Scientist: The target is a phage tail assembly protein from unclassified Caudoviricetes: MSDLVIELKKPYIFEGEEFKVIDLSGLENLTGVDLIAAKKQFTQGGNFSAVLSVDPEYCAILAAKVLKQPDEFITYMPAHLYTKVTSRVTGFLNGGDE

The starting nanobody, numbered sequentially along its chain, is: QVQLVESGGGSVQAGGSLRLSCAASGKPLSTLNLGWFRQAPGKEREGVAALFGRRGLPYYADSVKGRFTVSLDNAKNTVYLQMNSLKPEDTALYYCAASSSGLLTVNSPRRYDYWGQGTQVTVSA

This is the structural model for those sequences.
């Protein structure tokens, strides 16, 4: 279900750049160290979540890190794209083919 | 380390066709974002076409859509730009580019890490 390659029918425009594909395959290279660092960032923002892997704000931090973009690259997305991206991260963290 | 070498440039009359080639070494192009850019004298470098190599998905600038086609030959590790219905406005130095980024763009040369030396295309009226 969770395909990490997101093709955009309408391009996403961020700071004058037009993006046609967002490939989250870099999630496969994350380690526990990366997740812990993302948690520290999440909590420094005043956030709390009982289950980080389903919190869209935590997943957005990971997506931004994987894509090597500022957090705003994710948070300024139209709502449907933001939800799609963060849901794919949740699916990756919680899922396998099982 | 990726090395890119373009070929196939030249002179052609308006309405004609050319095919540019970009042969790569170092990494399979099927694992990369691929781009074609061009720069006319006195103008900024502009994106022409891009290919998401992992899925073979092409994207084009509006000015060339329907006239240019990008394709990949995995066996030769070569990307092509087929240019049909050429106009004098297409006259430029054409560059092949590649990137391993998770973001594919047509209009942002700074997102591409590897560049060829360029091949000249000249279209006569």
């Amino acid at each position: 279900m969770s395909d990490l390659v997101i093709e955009l029918k309408k391009p996403y425009i961020f700071e004058g750049e037009e993006f046609k594909v967002i490939d989250l395959s870099g999630l496969e290279n994350l380690t526990g160290v990366d997740l812990i660092a993302a948690k520290k960032q999440f909590t420094q923002g005043g956030n709390f979540s009982a289950v980080l892997s389903v919190d869209p704000e935590y997943c957005a931090i990971l997506a931004a890190k994987v894509l090597k973009q500022p957090d705003e690259f994710i948070t300024y997305m139209p709502a449907h794209l933001y939800t799609k991206v963060t849901s794919r991260v949740t699916g990756f963290l919680n899922g396998g083919d099982e | 380390q990726v090395q890119l070498v373009e070929s196939g440039g030249g002179s052609v009359q308006a309405g004609g066709s050319l095919r540019l080639s970009c042969a790569a070494s170092g990494k399979p192009l099927s694992t990369l974002n691929l781009g074609w850019f061009r720069q006319a004298p006195g103008k900024e470098r502009e994106g022409v076409a891009a290919l998401f190599g992992r899925r073979g998905l092409p994207y084009y600038a509006d000015s060339v859509k329907g006239r240019f086609t990008v394709s990949l030959d995995n066996a030769k590790n070569t990307v092509y730009l087929q240019m049909n219905s050429l106009k004098p406005e297409d006259t430029a130095l054409y560059y092949c580019a590649a990137s391993s980024s998770g973001l594919l763009t047509v209009n942002s040369p700074r997102r591409y890490d590897y560049w060829g030396q360029g091949t000249q295309v000249t279209v006569s009226a």

Colleague: The structures are generated by a model, and their effects on binding are predicted rather than measured.

Scientist: The first round puts L57E and L104A into the nanobody, written L57->E/L104->A. Does this version bind better than the starting template?

Colleague: No, predicted binding declines sharply. In the template, CDR2's L57 rests against target E7, while CDR3's L104 packs on target K20 and V21 and hydrogen-bonds with them backbone to backbone. The variant has no reliable pose. Placing an acid beside E7 and shortening L104 could each hurt.

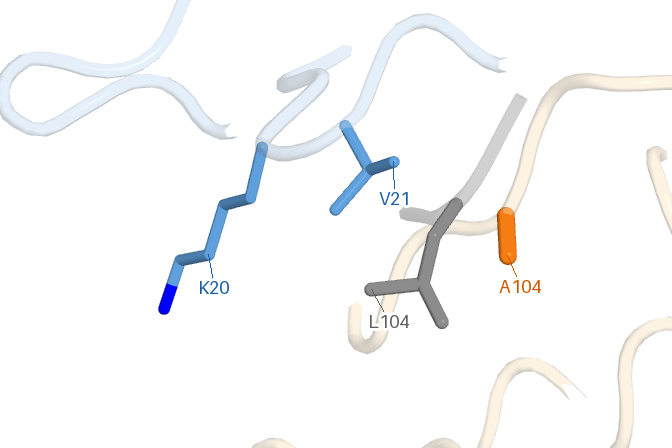
L104->A near target K20 and V21, with the old side chain gray, the new one orange and target residues blue. Throughout, dashed lines are the polar contacts of just the one model drawn; the description keeps to bonds found in a majority of the models.

Scientist: Does R54->K/G102->P strengthen binding?

Colleague: Yes, it is predicted to, and this becomes the template. In CDR2, K54 retains arginine's salt bridge to target D23 and hydrogen bond to S25. In CDR3, P102 keeps the backbone bond to D23 and adds packing against target D23 and L67. Proline may also stiffen the loop, though the mutations share the credit.

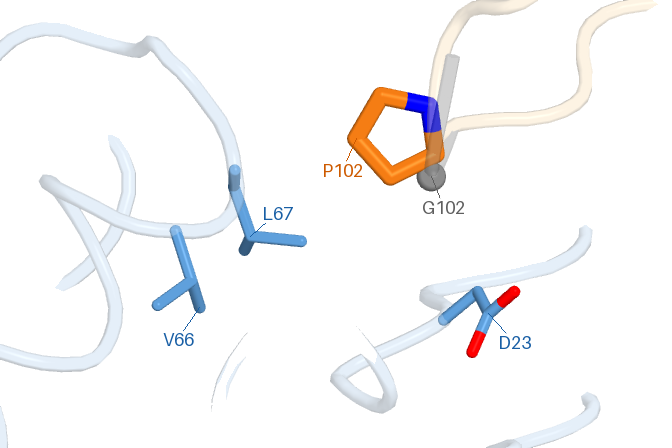
G102->P beside target D23, V66 and L67.

Scientist: Predict the consequence of L104->Y/R110->L for target engagement.

Colleague: Probably much weaker engagement. The template's L104 lies against target V21, and R110 in CDR3 only grazes target E17. No dependable pose emerges for the variant. Tyrosine may crowd the backbone pairing, and leucine removes a positive charge near an acid.

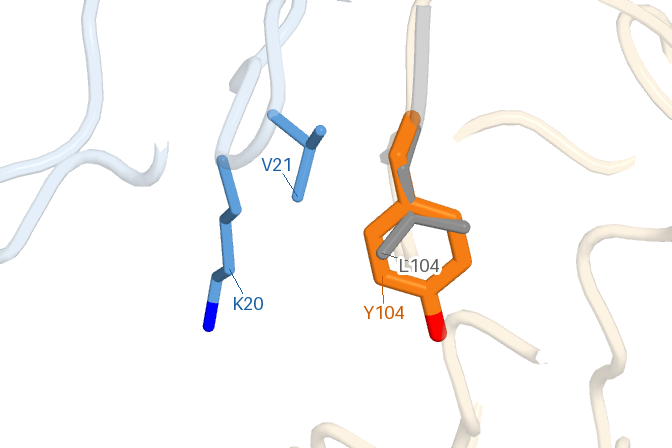
L104->Y beside target K20 and V21.

Scientist: Against the template, does L103->F/S108->A improve binding?

Colleague: No, computed binding falls a long way. The binder's L103 nestles among target F19, I22, L67, Q69 and F73, and S108 hydrogen-bonds to target E17. The variant's placement is uncertain, but a ring may be too bulky for that largely hydrophobic pocket, and alanine lacks serine's hydroxyl.

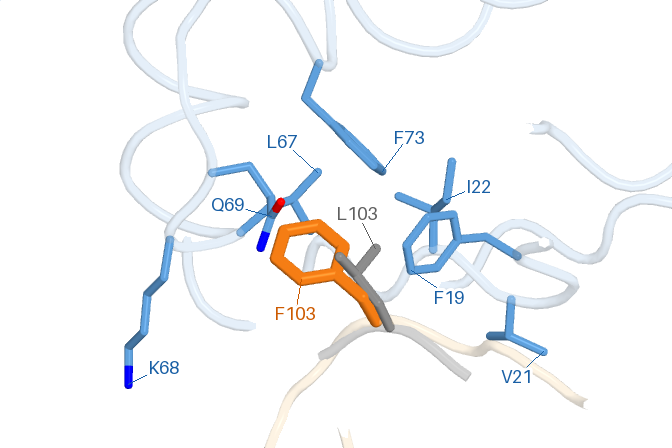
L103->F laid onto the template's pose, among target F19, I22, L67, Q69 and F73.

Scientist: Does L103->V/N107->G make binding stronger?

Colleague: No, predicted binding stays about the same, so the template stands. Valine occupies the same pocket but no longer reaches target I22, and glycine gives up N107's packing and hydrogen bond with target E18. New packing elsewhere, including the binder's Y59 on target E7 and L104 on target K20, may compensate.

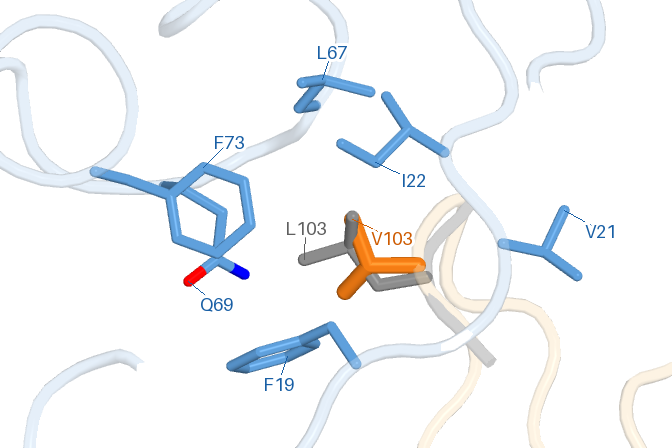
L103->V among target F19, I22, L67, Q69 and F73.

Scientist: What do you predict for engagement with Y59->S/R111->N?

Colleague: Probably far weaker engagement. In CDR2, Y59 hydrogen-bonds to target E7 and covers K20 and V21, whereas serine touches only K20. In CDR3, R111 forms a salt bridge with target E17 and packs on E17 and F19, whereas asparagine offers just a hydrogen bond to E17. Both sites seem to miss their longer side chains.

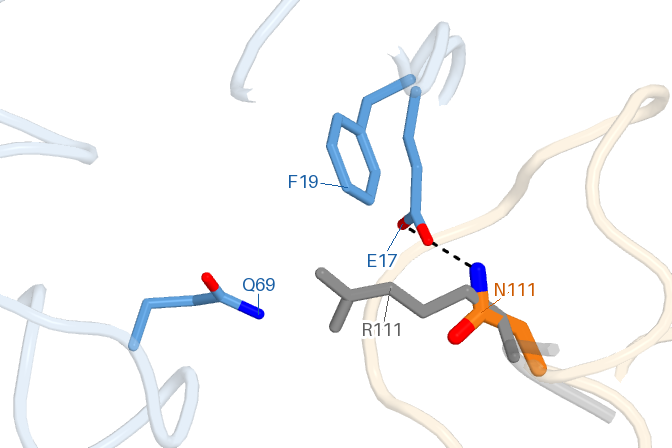
R111->N near target E17, F19 and Q69.

Scientist: Is the L57->F/T105->A version an improvement on the template?

Colleague: Yes, predicted binding improves, and both mutations are carried forward. F57 packs on target E7, as leucine does. A105 trades threonine's hydrogen bond to the target E18 backbone for packing on F19. The binder's V106 now pairs with that backbone, while N107 lets go of E18. A smaller residue at 105 may let CDR3 settle differently, but F57 could contribute too.

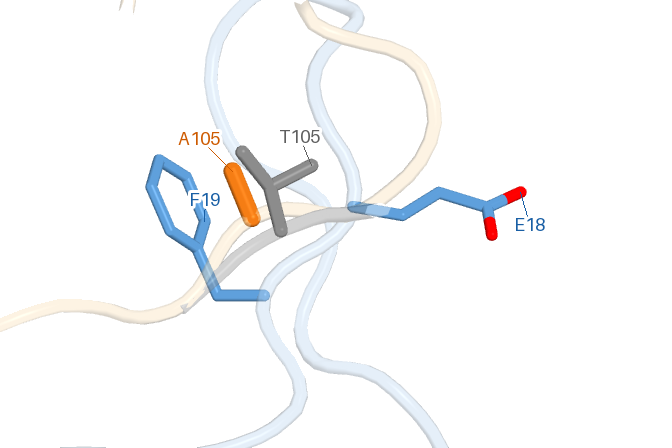
T105->A beside target E18 and F19.

Scientist: Does F52->Y/V106->L strengthen the binding?

Colleague: No, modelled binding gets weaker. In CDR2, Y52 keeps phenylalanine's packing on target V5, V21 and D23 and adds a hydrogen bond to D23. L106 keeps the backbone bond to target E18 but loses valine's packing on E18 and K20. That loss may outweigh the new bond, or the hydroxyl may itself be costly to bury.

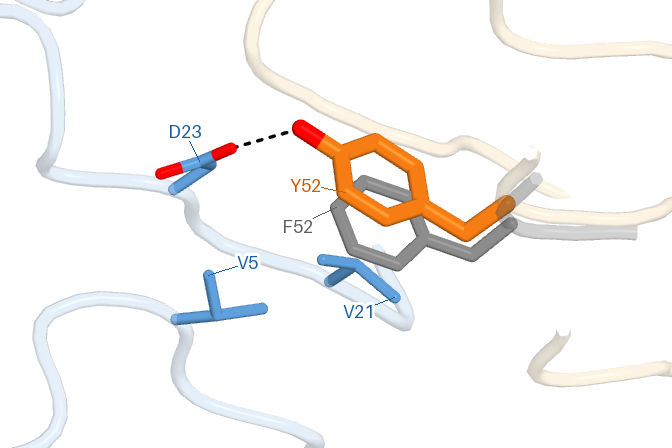
F52->Y beside target V5, V21 and D23.

Scientist: Predict how A105->H/R110->K affects engagement.

Colleague: Probably a large drop. In this template A105 sits against target F19, and R110 forms a salt bridge with target E17. The model cannot place the variant with confidence. Lysine preserves the charge, so histidine's bulk is a plausible culprit, though the two changes cannot be separated.

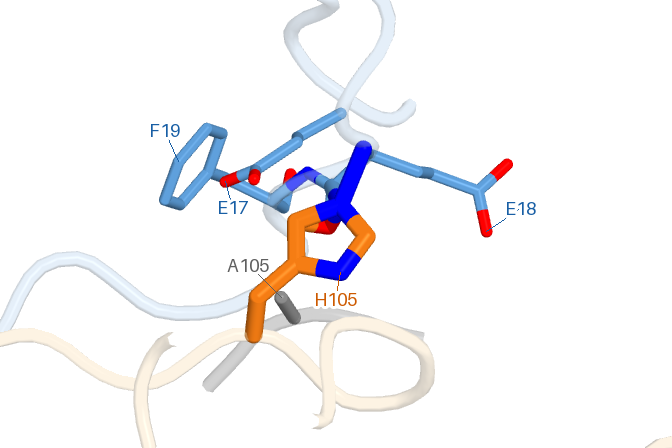
A105->H near target E17, E18 and F19.

Scientist: Compared with the template, does P102->N/S108->P bind better?

Colleague: No, it is predicted to bind much worse, with no trustworthy pose. The mutations remove the proline lying against target D23 and L67 and the serine hydroxyl bonded to target E17. A proline at 108 could also distort CDR3.

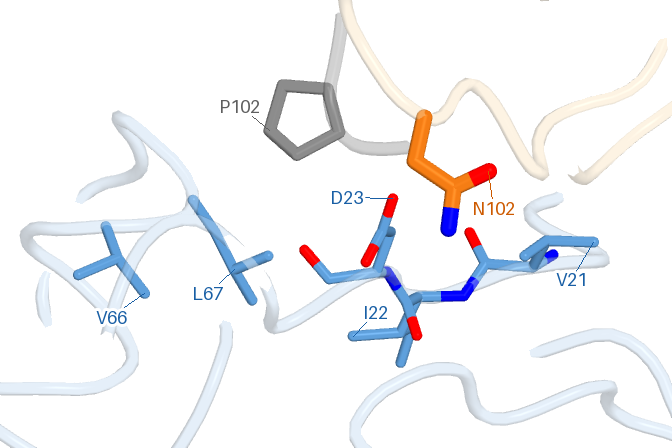
P102->N laid onto the template's pose, near target D23, V66 and L67.

Scientist: Does L103->I/L104->V strengthen binding?

Colleague: No, predicted binding gets much weaker. I103 stays in the pocket but misses target I22, and V104 keeps leucine's contacts with target K20 and V21. The binder also loses Y59's hydrogen bond to target E7 and V106's packing on target E18. Since V103 also misses I22 without an overall penalty, the contacts don't readily explain so large a fall.

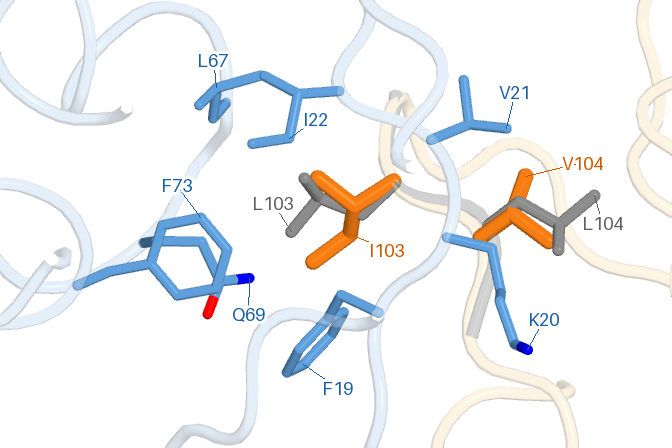
L103->I/L104->V with target F19, K20, V21, I22, L67 and F73.

Scientist: What consequence do you expect from L103->T/S108->R?

Colleague: Probably far weaker engagement, and no convincing pose. Threonine would bring a hydroxyl into leucine's greasy pocket around target F19, L67 and F73. Arginine might suit the charge of target E17, but it is much longer than the serine that bonds there.

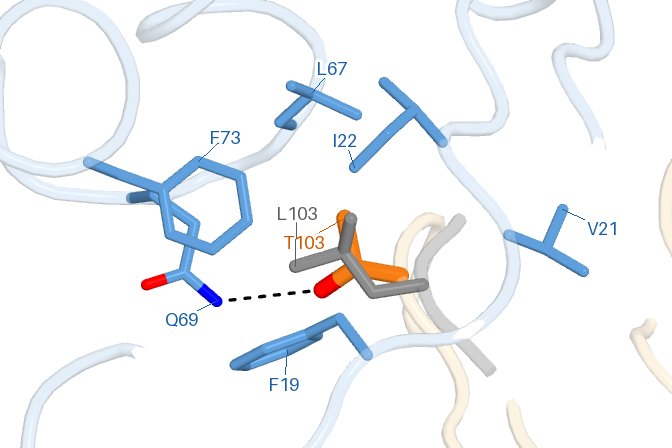
L103->T among target F19, I22, L67, Q69 and F73.

Scientist: Does the L103->I/A105->G version improve on the template?

Colleague: No, computed binding declines steeply. The template's L103 and A105 both touch target F19. Isoleucine changes the shape presented to the pocket, while glycine removes a methyl group and may loosen the loop. Those are inferences, since the variant's pose is unresolved.

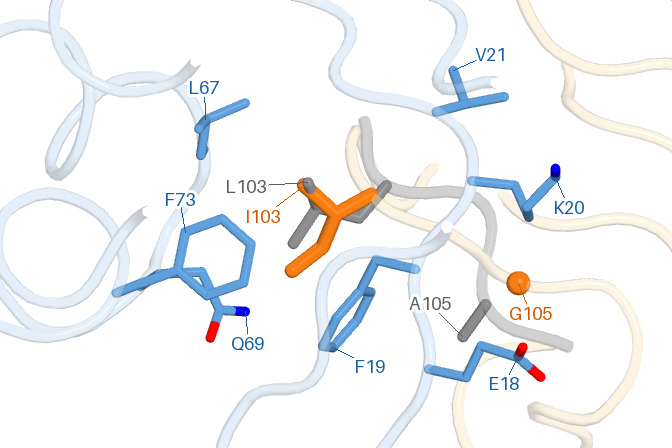
L103->I/A105->G near target E18, F19, L67, Q69 and F73.

Scientist: Is binding strengthened by K54->R/P102->G?

Colleague: No, restoring these starting residues weakens predicted binding. R54 makes the same bonds to target D23 and S25 as lysine. G102 keeps its backbone bond but loses proline's packing on target D23 and L67, and the binder's V106 comes away from target E18. This suggests that proline helps seat the loop, although the pair again changes together.

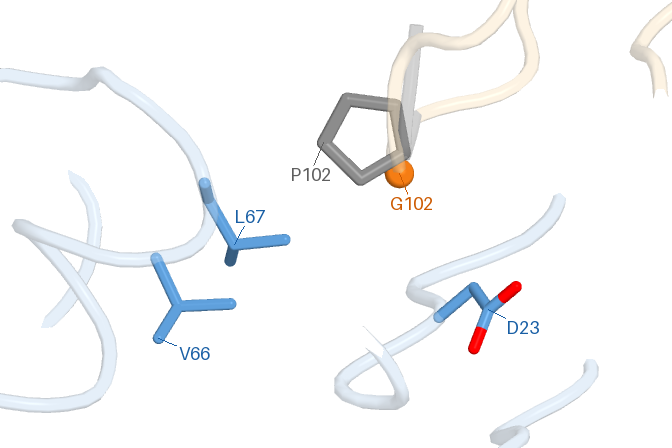
P102->G beside target D23, V66 and L67.

Scientist: Predict the effect of Y59->D/L103->I on engagement.

Colleague: Probably much weaker engagement, with no settled pose. Aspartate replaces a ring spanning target E7, K20 and V21 with a short acid that E7 could repel. Isoleucine again replaces the pocket leucine. Every variant carrying I103 fares badly, but each has another mutation too.

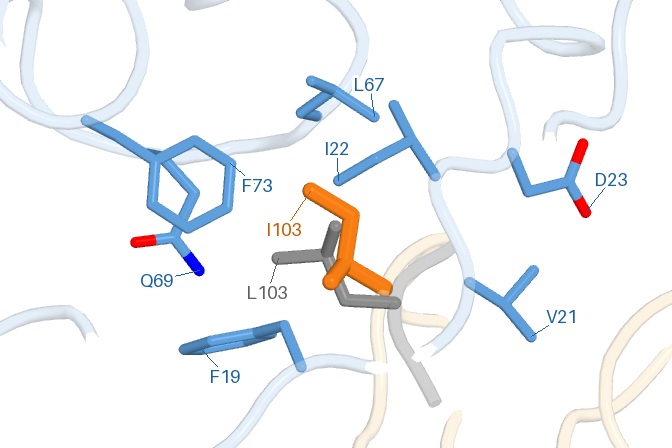
L103->I among target F19, I22, L67, Q69 and F73.

Scientist: Relative to the template, is binding improved with R55->K/P102->R?

Colleague: No, it is expected to decline substantially. In CDR2, K55 still touches target V5 but loses arginine's salt bridge to D3. R102 keeps its contacts with target D23, leaves L67, and instead packs on G26 and hydrogen-bonds to S25. These additions apparently fail to make up for the losses.

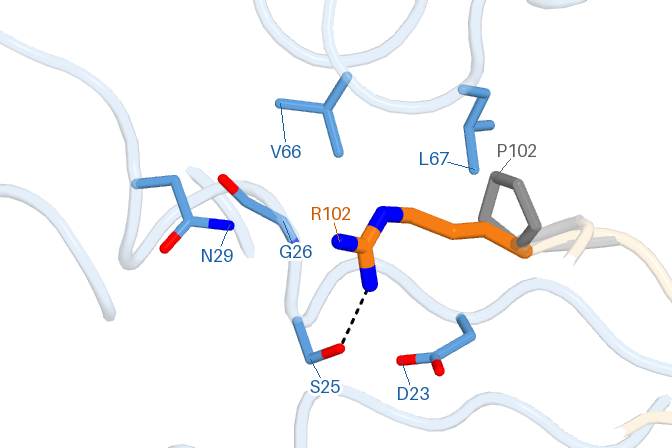
P102->R near target D23, S25, G26 and L67.

Scientist: Does F52->H/A105->Y strengthen binding?

Colleague: No, modelled binding is far weaker. H52 gains a hydrogen bond to target D23 but loses packing on V5 and D23. Y105 still touches target F19 and also reaches E17 and Q69. Meanwhile, the binder's K54 loses its salt bridge to D23, and Y59 leaves target E7. The new contacts seem to come at the expense of CDR2's fit.

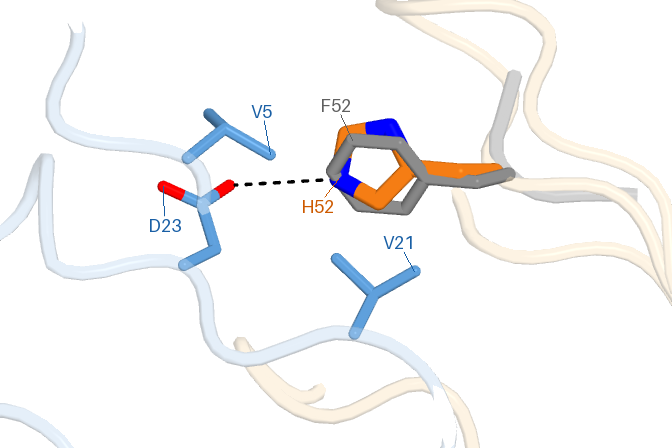
F52->H beside target V5, V21 and D23.

Scientist: Which design is best overall?

Colleague: The one with R54->K/L57->F/G102->P/T105->A. It has a confidently modelled interface and is predicted to bind far better than the start. Its sequence is: QVQLVESGGGSVQAGGSLRLSCAASGKPLSTLNLGWFRQAPGKEREGVAALFGKRGFPYYADSVKGRFTVSLDNAKNTVYLQMNSLKPEDTALYYCAASSSPLLAVNSPRRYDYWGQGTQVTVSA

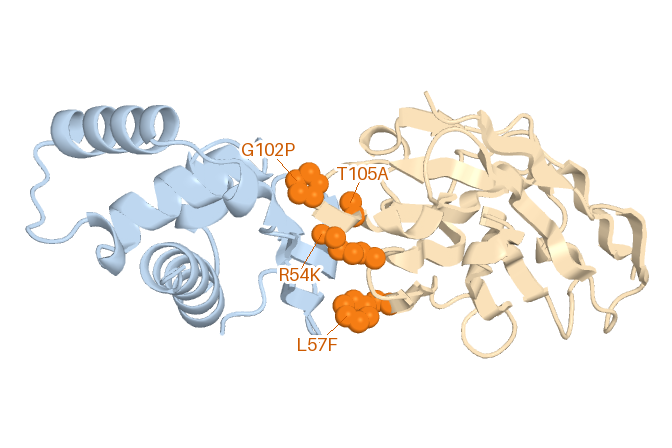
The final complex, with the target pale blue, the binder pale orange and the side chains that differ from the start as orange spheres.

Scientist: What does this target want from a binder?

Colleague: The predictions favor a CDR3 that runs along the target's strand, making backbone bonds from binder 102 to D23, from 104 to K20 and V21, and from 106 to E18. The preferred side chains are proline at 102, leucine at 104, a small alanine at 105 and valine at 106. Leucine at 103 fills the pocket around target F19, I22, L67 and F73, with valine tolerated in one pairing.

In CDR2, they favor aromatic F52, F57 and Y59 over the surface formed by target V5, E7, K20 and V21. The target's acids are met by positive partners: binder R55 for D3, K54 for D23, and R110 and R111 for E17, where S108 adds a hydrogen bond.

The predictions argue against acids facing target E7, bulky residues at binder 104 or 105, phenylalanine, isoleucine or threonine at 103, and trading packing or salt bridges for an extra hydrogen bond. Because every round changes two residues, each single-position preference remains an inference.